A tyrosine on a helix of the transcriptional regulator MntR, from a Spirochaetota bacterium, marked the site studied here, with nonpolar side chains and charged residues nearby. The binder was a nanobody of 114 residues.

Target sequence: MTQSVEDYLEAVYLLSGESEDVRVTDLSARLSVKKPSVVHALKTLTQKNFVKREHYGTVRLTTEGYAAARKIFRRHTVIKQFLISALGESEENAEKDACALEHILSNEALVKIARFGKRRTNDTR

Starting binder sequence: QVQLVESGGGLVQAEGSLRLSCLVSGDISNYNSIGWYRQAPGKQREFVARINHFGKLTYADSVRGRFTISKDNSKKTLYLQMGSLQPEDTAVYYCRLSGPDDYWGQGTQVTVSS

This is the structural model for those sequences.
Amino acid sequence: MTQSVEDYLEAVYLLSGESEDVRVTDLSARLSVKKPSVVHALKTLTQKNFVKREHYGTVRLTTEGYAAARKIFRRHTVIKQFLISALGESEENAEKDACALEHILSNEALVKIARFGKRRTNDTR
Amino acid sequence: QVQLVESGGGLVQAEGSLRLSCLVSGDISNYNSIGWYRQAPGKQREFVARINHFGKLTYADSVRGRFTISKDNSKKTLYLQMGSLQPEDTAVYYCRLSGPDDYWGQGTQVTVSS
Repeated sequence: MTQSVEDYLEAVYLLSGESEDVRVTDLSARLSVKKPSVVHALKTLTQKNFVKREHYGTVRLTTEGYAAARKIFRRHTVIKQFLISALGESEENAEKDACALEHILSNEALVKIARFGKRRTNDTR
Repeated sequence: QVQLVESGGGLVQAEGSLRLSCLVSGDISNYNSIGWYRQAPGKQREFVARINHFGKLTYADSVRGRFTISKDNSKKTLYLQMGSLQPEDTAVYYCRLSGPDDYWGQGTQVTVSS
């Protein structure tokens, strides 16, 4: 299974909300990948100024890293809410499908999915 | 330029209740979590409770079931409702915003008399 740099950045973002320390082992477990792959991705994220290594091997997002990760997560959230509220998918399937779709949908599709949610909200009057 | 101001501390008898508030000012769009820590005299600062930016609540085992963390986004205020207070809960309570940088309030004293 190939992990994009975006998946690693999003994983750091999510884990940072769950604990104060994010380690290579935490990322390896969350993404189901080997530690060398995590180390390689963290080097790429560091070069992009999205993460920094702290003392004792922990990882912390930079301000730029948070901004980038929030954009990726917003895409995920928009897709997931559409799958649940518009299509009636279960939480579990909506999570799986959102994870898959967020890397392949066009910006046009994402904008229209977001607008569909607002239109449905307005129709409840 | 994030500022955190705690209030609501004071003296309360054992088994009593108290609600702490933390007023947040500044830009918090890039945070992981907001929460409460405490430091008793002669002890290390310890985690009490937090809300992450997804809304997940986490509590220290010592306060689970007695304390409730909540927030009101319209008032930019974090709360800690403390019930069944014991003398061991006596401490300075600090609000913390965790993200790229950490921000701490100056603390509010809670004293639980026996």

No experiment stands behind the structures or binding outcomes; all were predictions. Numbering is sequential along each chain and follows no antibody scheme. The tyrosine, target Y66, initially met the binder's CDR1 and CDR3 loops. Each variant was built on and compared with the template, the best design up to that point.

## Variant 1: F54->I/G99->W

Binder F54 in CDR2 had rested on target Y13, L14 and F73, and the backbone of G99 in CDR3 had hydrogen-bonded to target R60. Relative to the template, predicted affinity was lowered. No reliable binding geometry emerged, so contacts could not explain the loss.

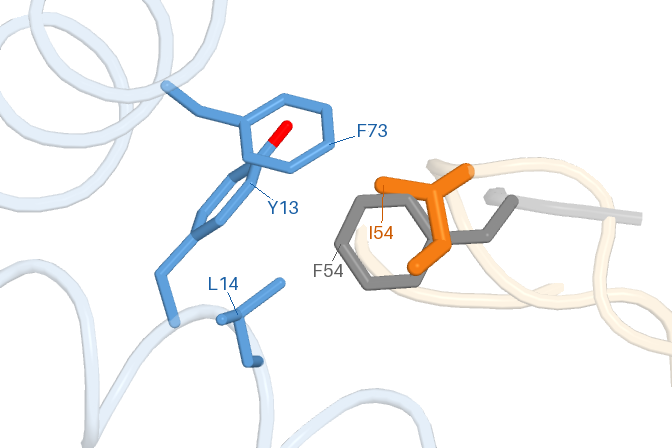
F54->I beside target Y13, L14 and F73, with the old side chain gray, the new one orange and target residues blue. Only one of the repeated predictions is pictured each time, with dashes for its possible hydrogen bonds; the description keeps to bonds found in a majority of the models.

## Variant 2: H53->F

Binder H53 in CDR2 had lain against target Y13. The H53->F variant seemed, in the prediction, to bind less strongly than the template. Its placement was uncertain, though a rigid ring larger than histidine's may have fitted poorly here.

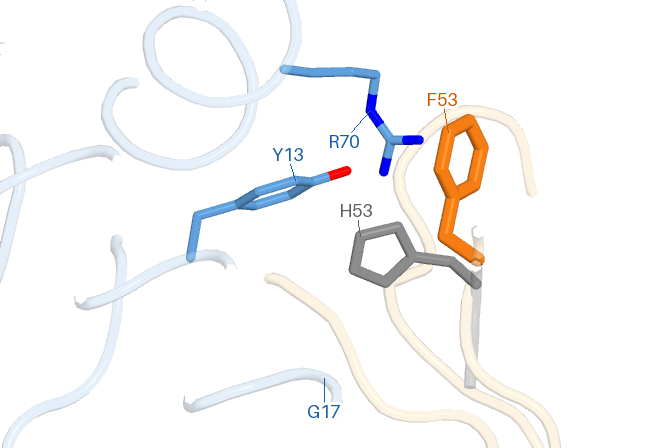
H53->F with target Y13, G17 and R70.

## Variant 3: G99->Y/D102->Y

Both CDR3 residues had held target R60, G99 through its backbone and D102 through a salt bridge. The double-tyrosine form was predicted to grip the target less tightly. It could not be placed with confidence; removal of the negative charge and crowding at the glycine were both plausible causes.

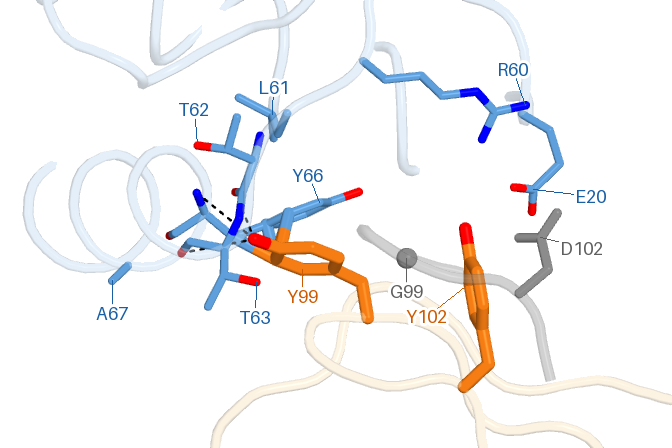
G99->Y/D102->Y near target E20, R60, T62 and Y66.

## Variant 4: S29->I/N32->D/G99->L

In CDR1, the S29 backbone had hydrogen-bonded to target R70, while N32 had touched target S16 and Y66 and bonded to the S16 backbone. Binder G99 had bonded to target R60. On evaluation, this binder was predicted to bind more weakly than the template. Its pose was unresolved. Every larger residue tried at binder position 99 had accompanied a loss, although none was tested alone.

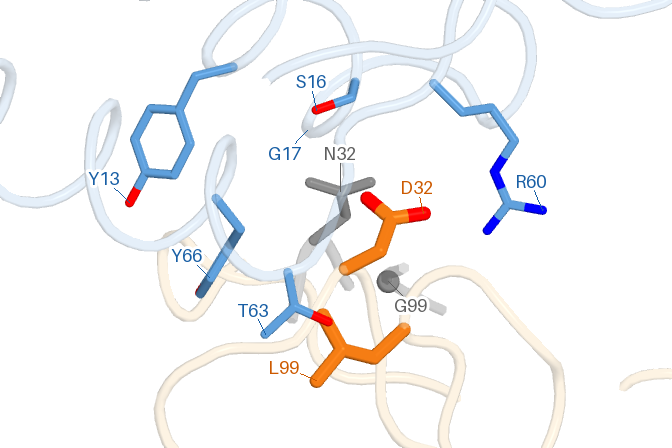
N32->D/G99->L with target S16, R60 and Y66.

## Variant 5: F54->I

This replacement, now made alone, removed the binder ring that had met target Y13, L14 and F73. The predicted consequence was roughly preserved binding, and the template stayed unchanged. Binder I54 reached only target F73, so the other ring contacts appeared dispensable. By inference, G99->W was the likelier cause of the loss in variant 1.

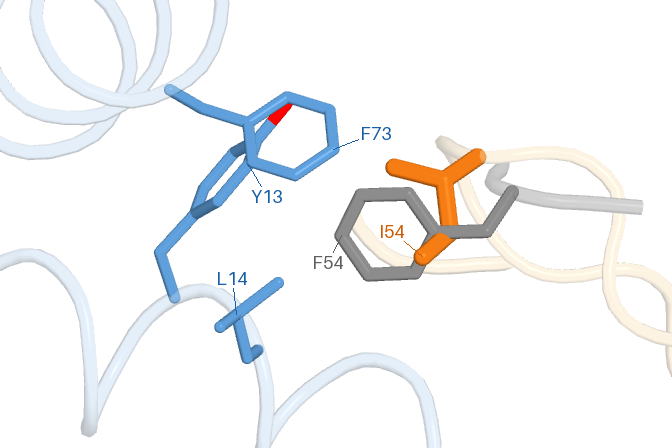
F54->I with target Y13, L14 and F73.

## Variant 6: N32->Q

Glutamine lengthened the CDR1 amide that had bonded to the target S16 backbone and touched S16 and Y66. Computed affinity was neither clearly raised nor lowered, and the replacement was not kept. Binder Q32 retained only packing against target S16, suggesting that the original hydrogen bond contributed little.

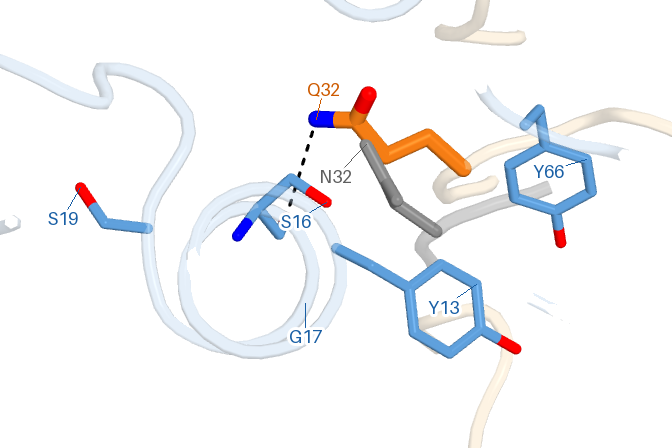
N32->Q among target S16, G17, S19 and Y66.

## Variant 7: N32->Y/D101->S

Binder N32 had contacted target S16 and Y66, whereas D101 in CDR3 had no stable partner on the target. This variant appeared in the model to bind more strongly than the template, and both replacements were carried forward.

Binder Y32 lay against target S16, R60, L61 and Y66 and hydrogen-bonded to the L61 backbone. Tyrosine offers a broad ring with a polar tip, and its longer reach probably explained the gain. Binder S101 made no lasting contact, but its contribution was not separated.

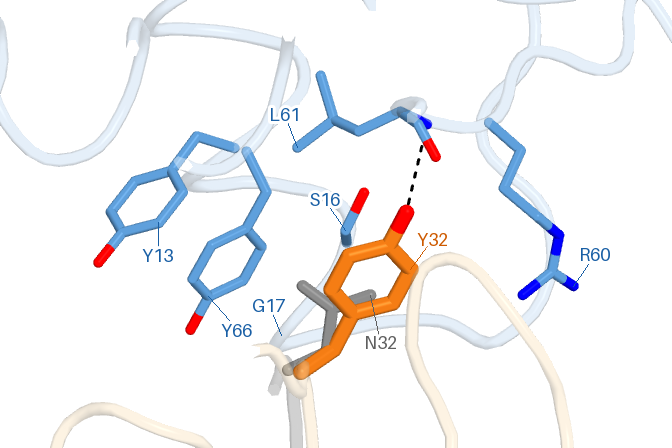
N32->Y with target S16, R60, L61 and Y66.

## Variant 8: H53->M

In the new template, binder H53 had touched target Y13 and hydrogen-bonded to its backbone. The H53->M form was predicted to grip the target more tightly and became the template. Binder M53 gave up the hydrogen bond but contacted both target Y13 and Y66. Its flexible, sulfur-containing chain probably adapted to the two aromatic rings in a way that histidine and phenylalanine could not.

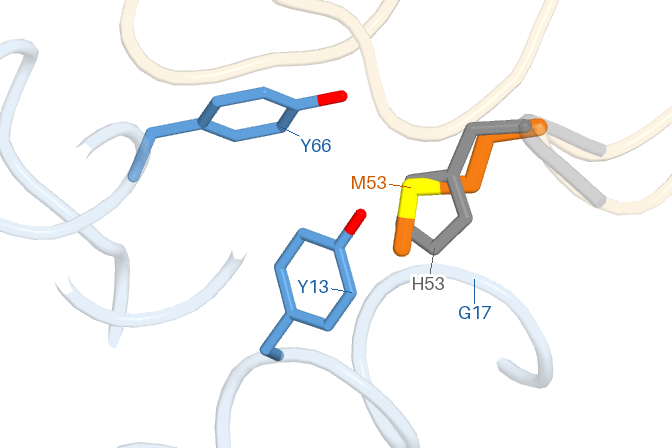
H53->M with target Y13, G17 and Y66.

## Variant 9: Y32->H

Binder Y32 had spanned target S16, R60, L61 and Y66. With histidine in its place, the binder was computed to bind more weakly than the template. H32 packed against and hydrogen-bonded with target S16 and Y66, but no longer reached R60 or L61. The shorter ring apparently cost more than a new salt bridge between binder R50 and target E20 could repay.

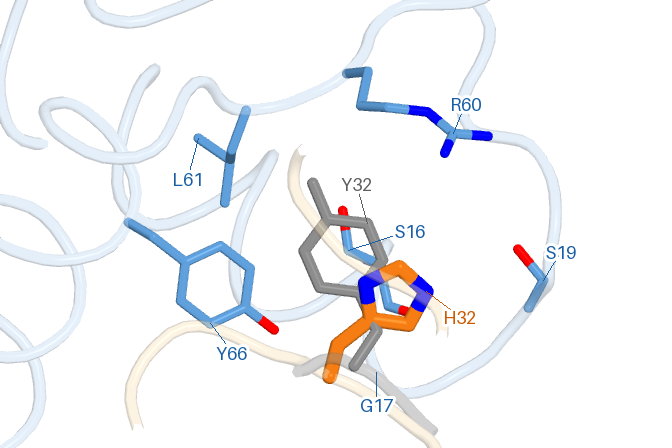
Y32->H beside target S16, R60, L61 and Y66.

## Variant 10: F54->L/P100->T

Binder F54 had covered target Y13, L14 and F73. P100 in CDR3 had sat against target T62, T63 and Y66, its backbone bonding to target K52. The modelled consequence was essentially preserved binding, and neither replacement was retained.

Binder L54 kept only target F73, and T100 kept target T62 and Y66. Binder S29 also lost target R70, and M53 lost target Y66. The contacts did not explain why this sparser interface fared about as well.

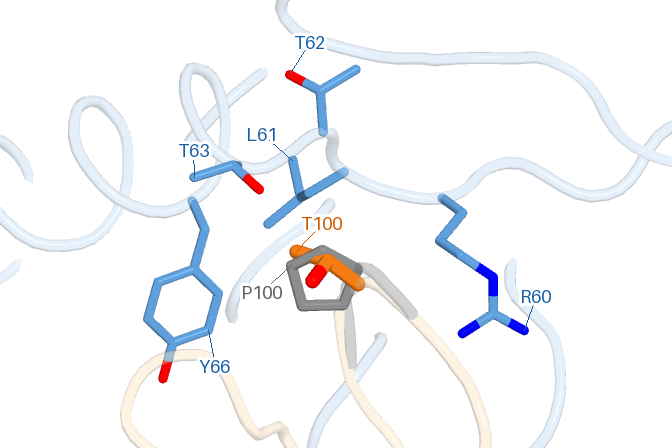
P100->T with target T62, T63 and Y66.

## Variant 11: Y32->L/R96->Y/P100->W

Binder R96 in CDR3 had formed a salt bridge with target E20 while lying near the like-charged target R60. Binder Y32 and P100 had both contacted target Y66, among other residues. Relative to the template, predicted affinity was greatly lowered. No dependable pose was found; the lost salt bridge, the missing tyrosine and the bulky tryptophan could each have contributed.

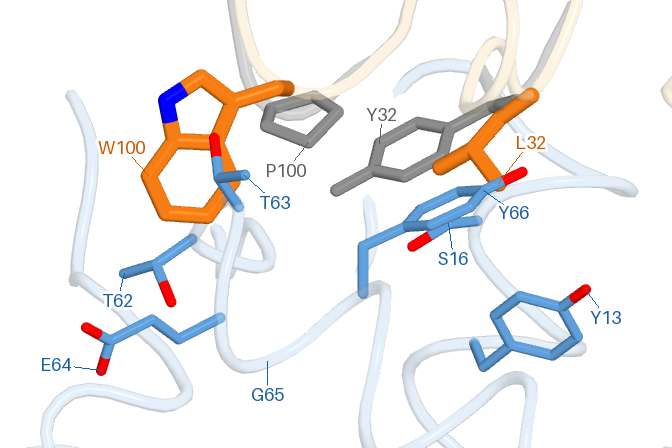
Y32->L/P100->W laid onto the template's pose, with target S16, T62, T63 and Y66.

## Variant 12: Y32->Q/N52->Q/F54->L

Binder N52 in CDR2 had nestled against target G17 and bonded to its backbone. Y32 had bonded to target L61, and F54 had covered the patch around target F73. The variant seemed, by computation, to bind far less strongly than the template, and its position was unresolved. Leucine had been tolerated in variant 10, which cast suspicion on the two glutamines without distinguishing them.

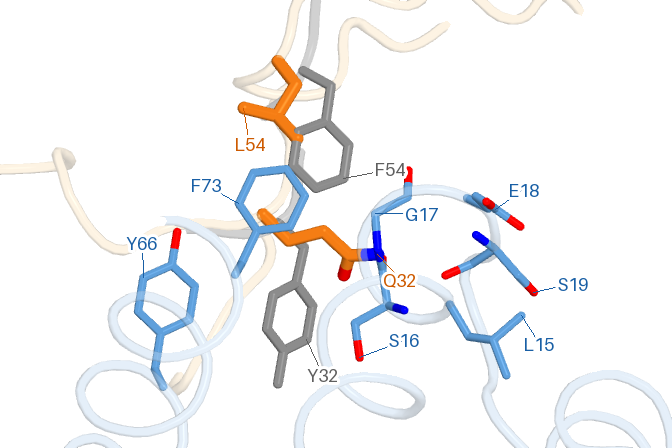
Y32->Q/F54->L laid onto the template's pose, with target S16, G17, Y66 and F73.

## Variant 13: Y31->M/M53->F/P100->W

All three binder residues had contacted target Y66, Y31 in CDR1 through a backbone hydrogen bond and M53 and P100 through packing. This form was predicted to grip the target much less tightly. No trustworthy complex resulted. Phenylalanine at 53 had already been unfavorable alone, and tryptophan at 100 may have added crowding.

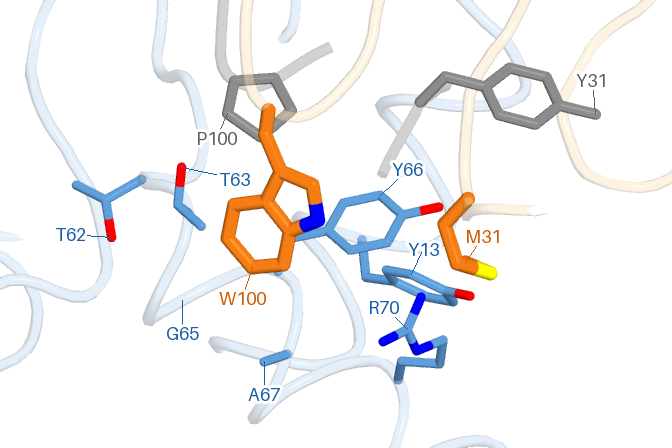
Y31->M/P100->W laid onto the template's pose, with target T62, T63, Y66 and R70.

## Variant 14: Y31->W

Binder Y31 had engaged target Y66 only through its own backbone. Evaluated with tryptophan there, the binder was expected to bind about as strongly as the template, which was retained. W31 made the same hydrogen bond, consistent with a contact that depended little on the side chain.

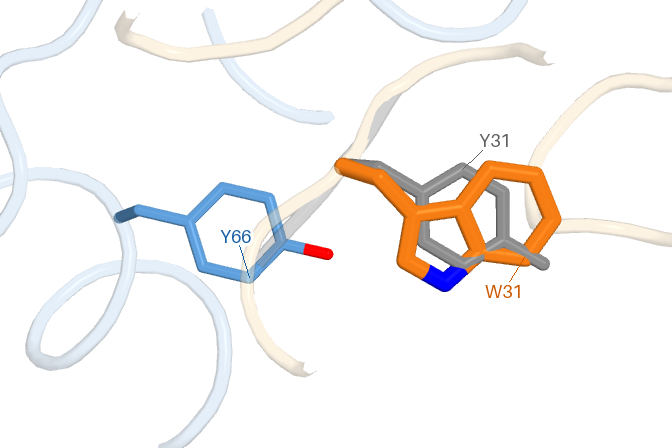
Y31->W beside target Y66.

## Variant 15: Y32->H/I34->L/M53->L

Binder Y32 had reached target L61 and its surroundings, M53 had bridged target Y13 and Y66, and I34 in CDR1 had made no persistent target contact. The predicted consequence was severely weakened binding. No pose was secure enough to interpret, although Y32->H had been unfavorable alone and probably contributed.

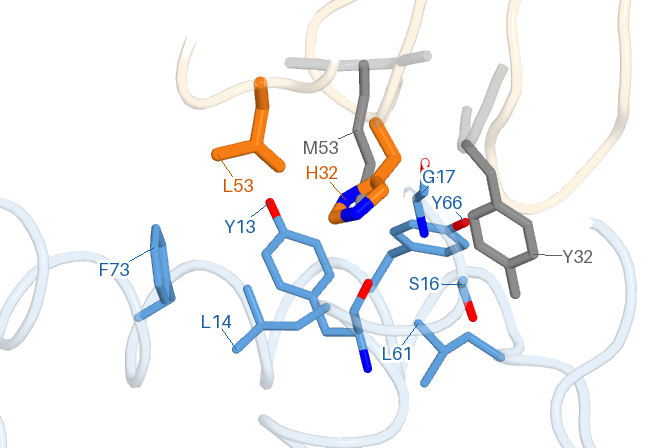
Y32->H/M53->L with target Y13, S16, L61 and Y66.

## Variant 16: M53->L

Here leucine alone replaced the binder methionine that had touched target Y13 and Y66. Relative to the template, modelled affinity was sharply lowered. Binder L53 kept target Y13 but lost Y66, and binder Y32 lost its packing against target R60. Hydrophobicity alone therefore seemed insufficient, the branched leucine probably lacking methionine's reach and flexibility. This replacement could also account for much of the loss in variant 15.

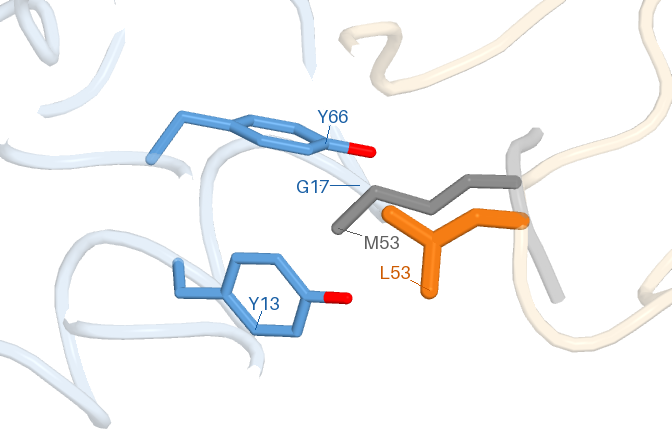
M53->L with target Y13, G17 and Y66.

## Variant 17: S29->I/N30->S/F54->W

In CDR1, the S29 backbone had bonded to target R70 and N30 had touched target Y66. Binder F54 had rested on target Y13, L14 and F73. The variant appeared in the prediction to bind more strongly than the template, and all three replacements were kept.

Binder W54 preserved the phenylalanine's contacts and extended to target G17 and E18, while binder I29 and S30 had no stable target partners. Nearby, binder Y31 exchanged its bond to target Y66 for packing against R70, binder M53 gained target S16, and binder Y32 lost target S16 and R60. The broader indole ring was a plausible source of the gain, but no variant isolated it.

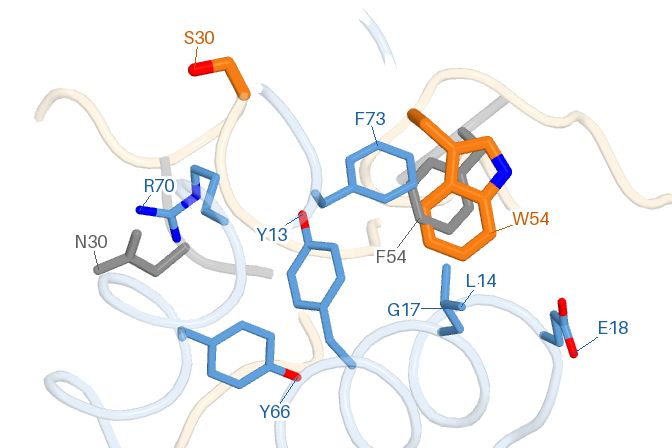
N30->S/F54->W with target Y13, L14, G17, E18, Y66 and F73.

## The resulting interface

Variant 17 was the best design overall and was predicted to bind far more strongly than the starting nanobody. It carried S29->I/N30->S/N32->Y/H53->M/F54->W/D101->S, and its interface was modelled with moderate confidence.

Final binder sequence: QVQLVESGGGLVQAEGSLRLSCLVSGDIISYYSIGWYRQAPGKQREFVARINMWGKLTYADSVRGRFTISKDNSKKTLYLQMGSLQPEDTAVYYCRLSGPSDYWGQGTQVTVSS

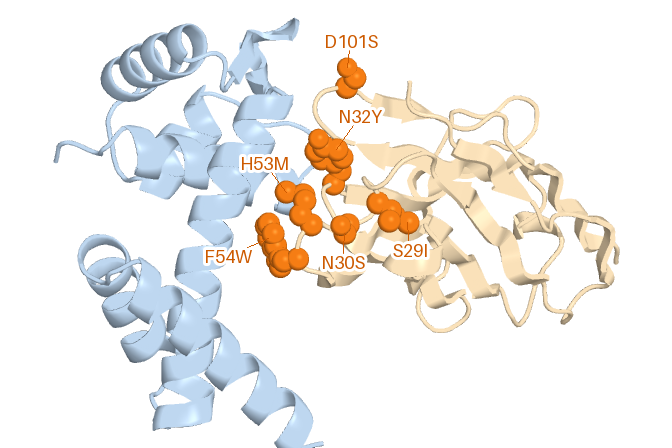
The whole final complex, with the target pale blue, the binder pale orange and side chains that differ from the start as orange spheres.

The predictions favored a binder that covered the target's helical surface with aromatic and flexible nonpolar side chains. At binder position 32 they preferred tyrosine, which finally rested on target Y66. At 53 they preferred unbranched methionine, which finally lay on target Y13, S16 and G17. Position 54 tolerated smaller hydrophobic residues against target F73, although the best design carried tryptophan.

Polar contacts surrounded this packing. Binder Y37, R50 and R96 met target E20 with a hydrogen bond and salt bridges, binder N52 bonded to the target G17 backbone, and binder G99 and D102 held target R60. Binder P100 sat against target T62, T63 and Y66. None of these binder positions was changed alone, so their individual importance remained uncertain.

The predictions disfavored leucine or phenylalanine at binder position 53 and histidine in place of Y32. On the weaker evidence of combined replacements, they also favored keeping glycine at 99, a compact residue at 100, the short amide at 52 and the charges at 96 and 102.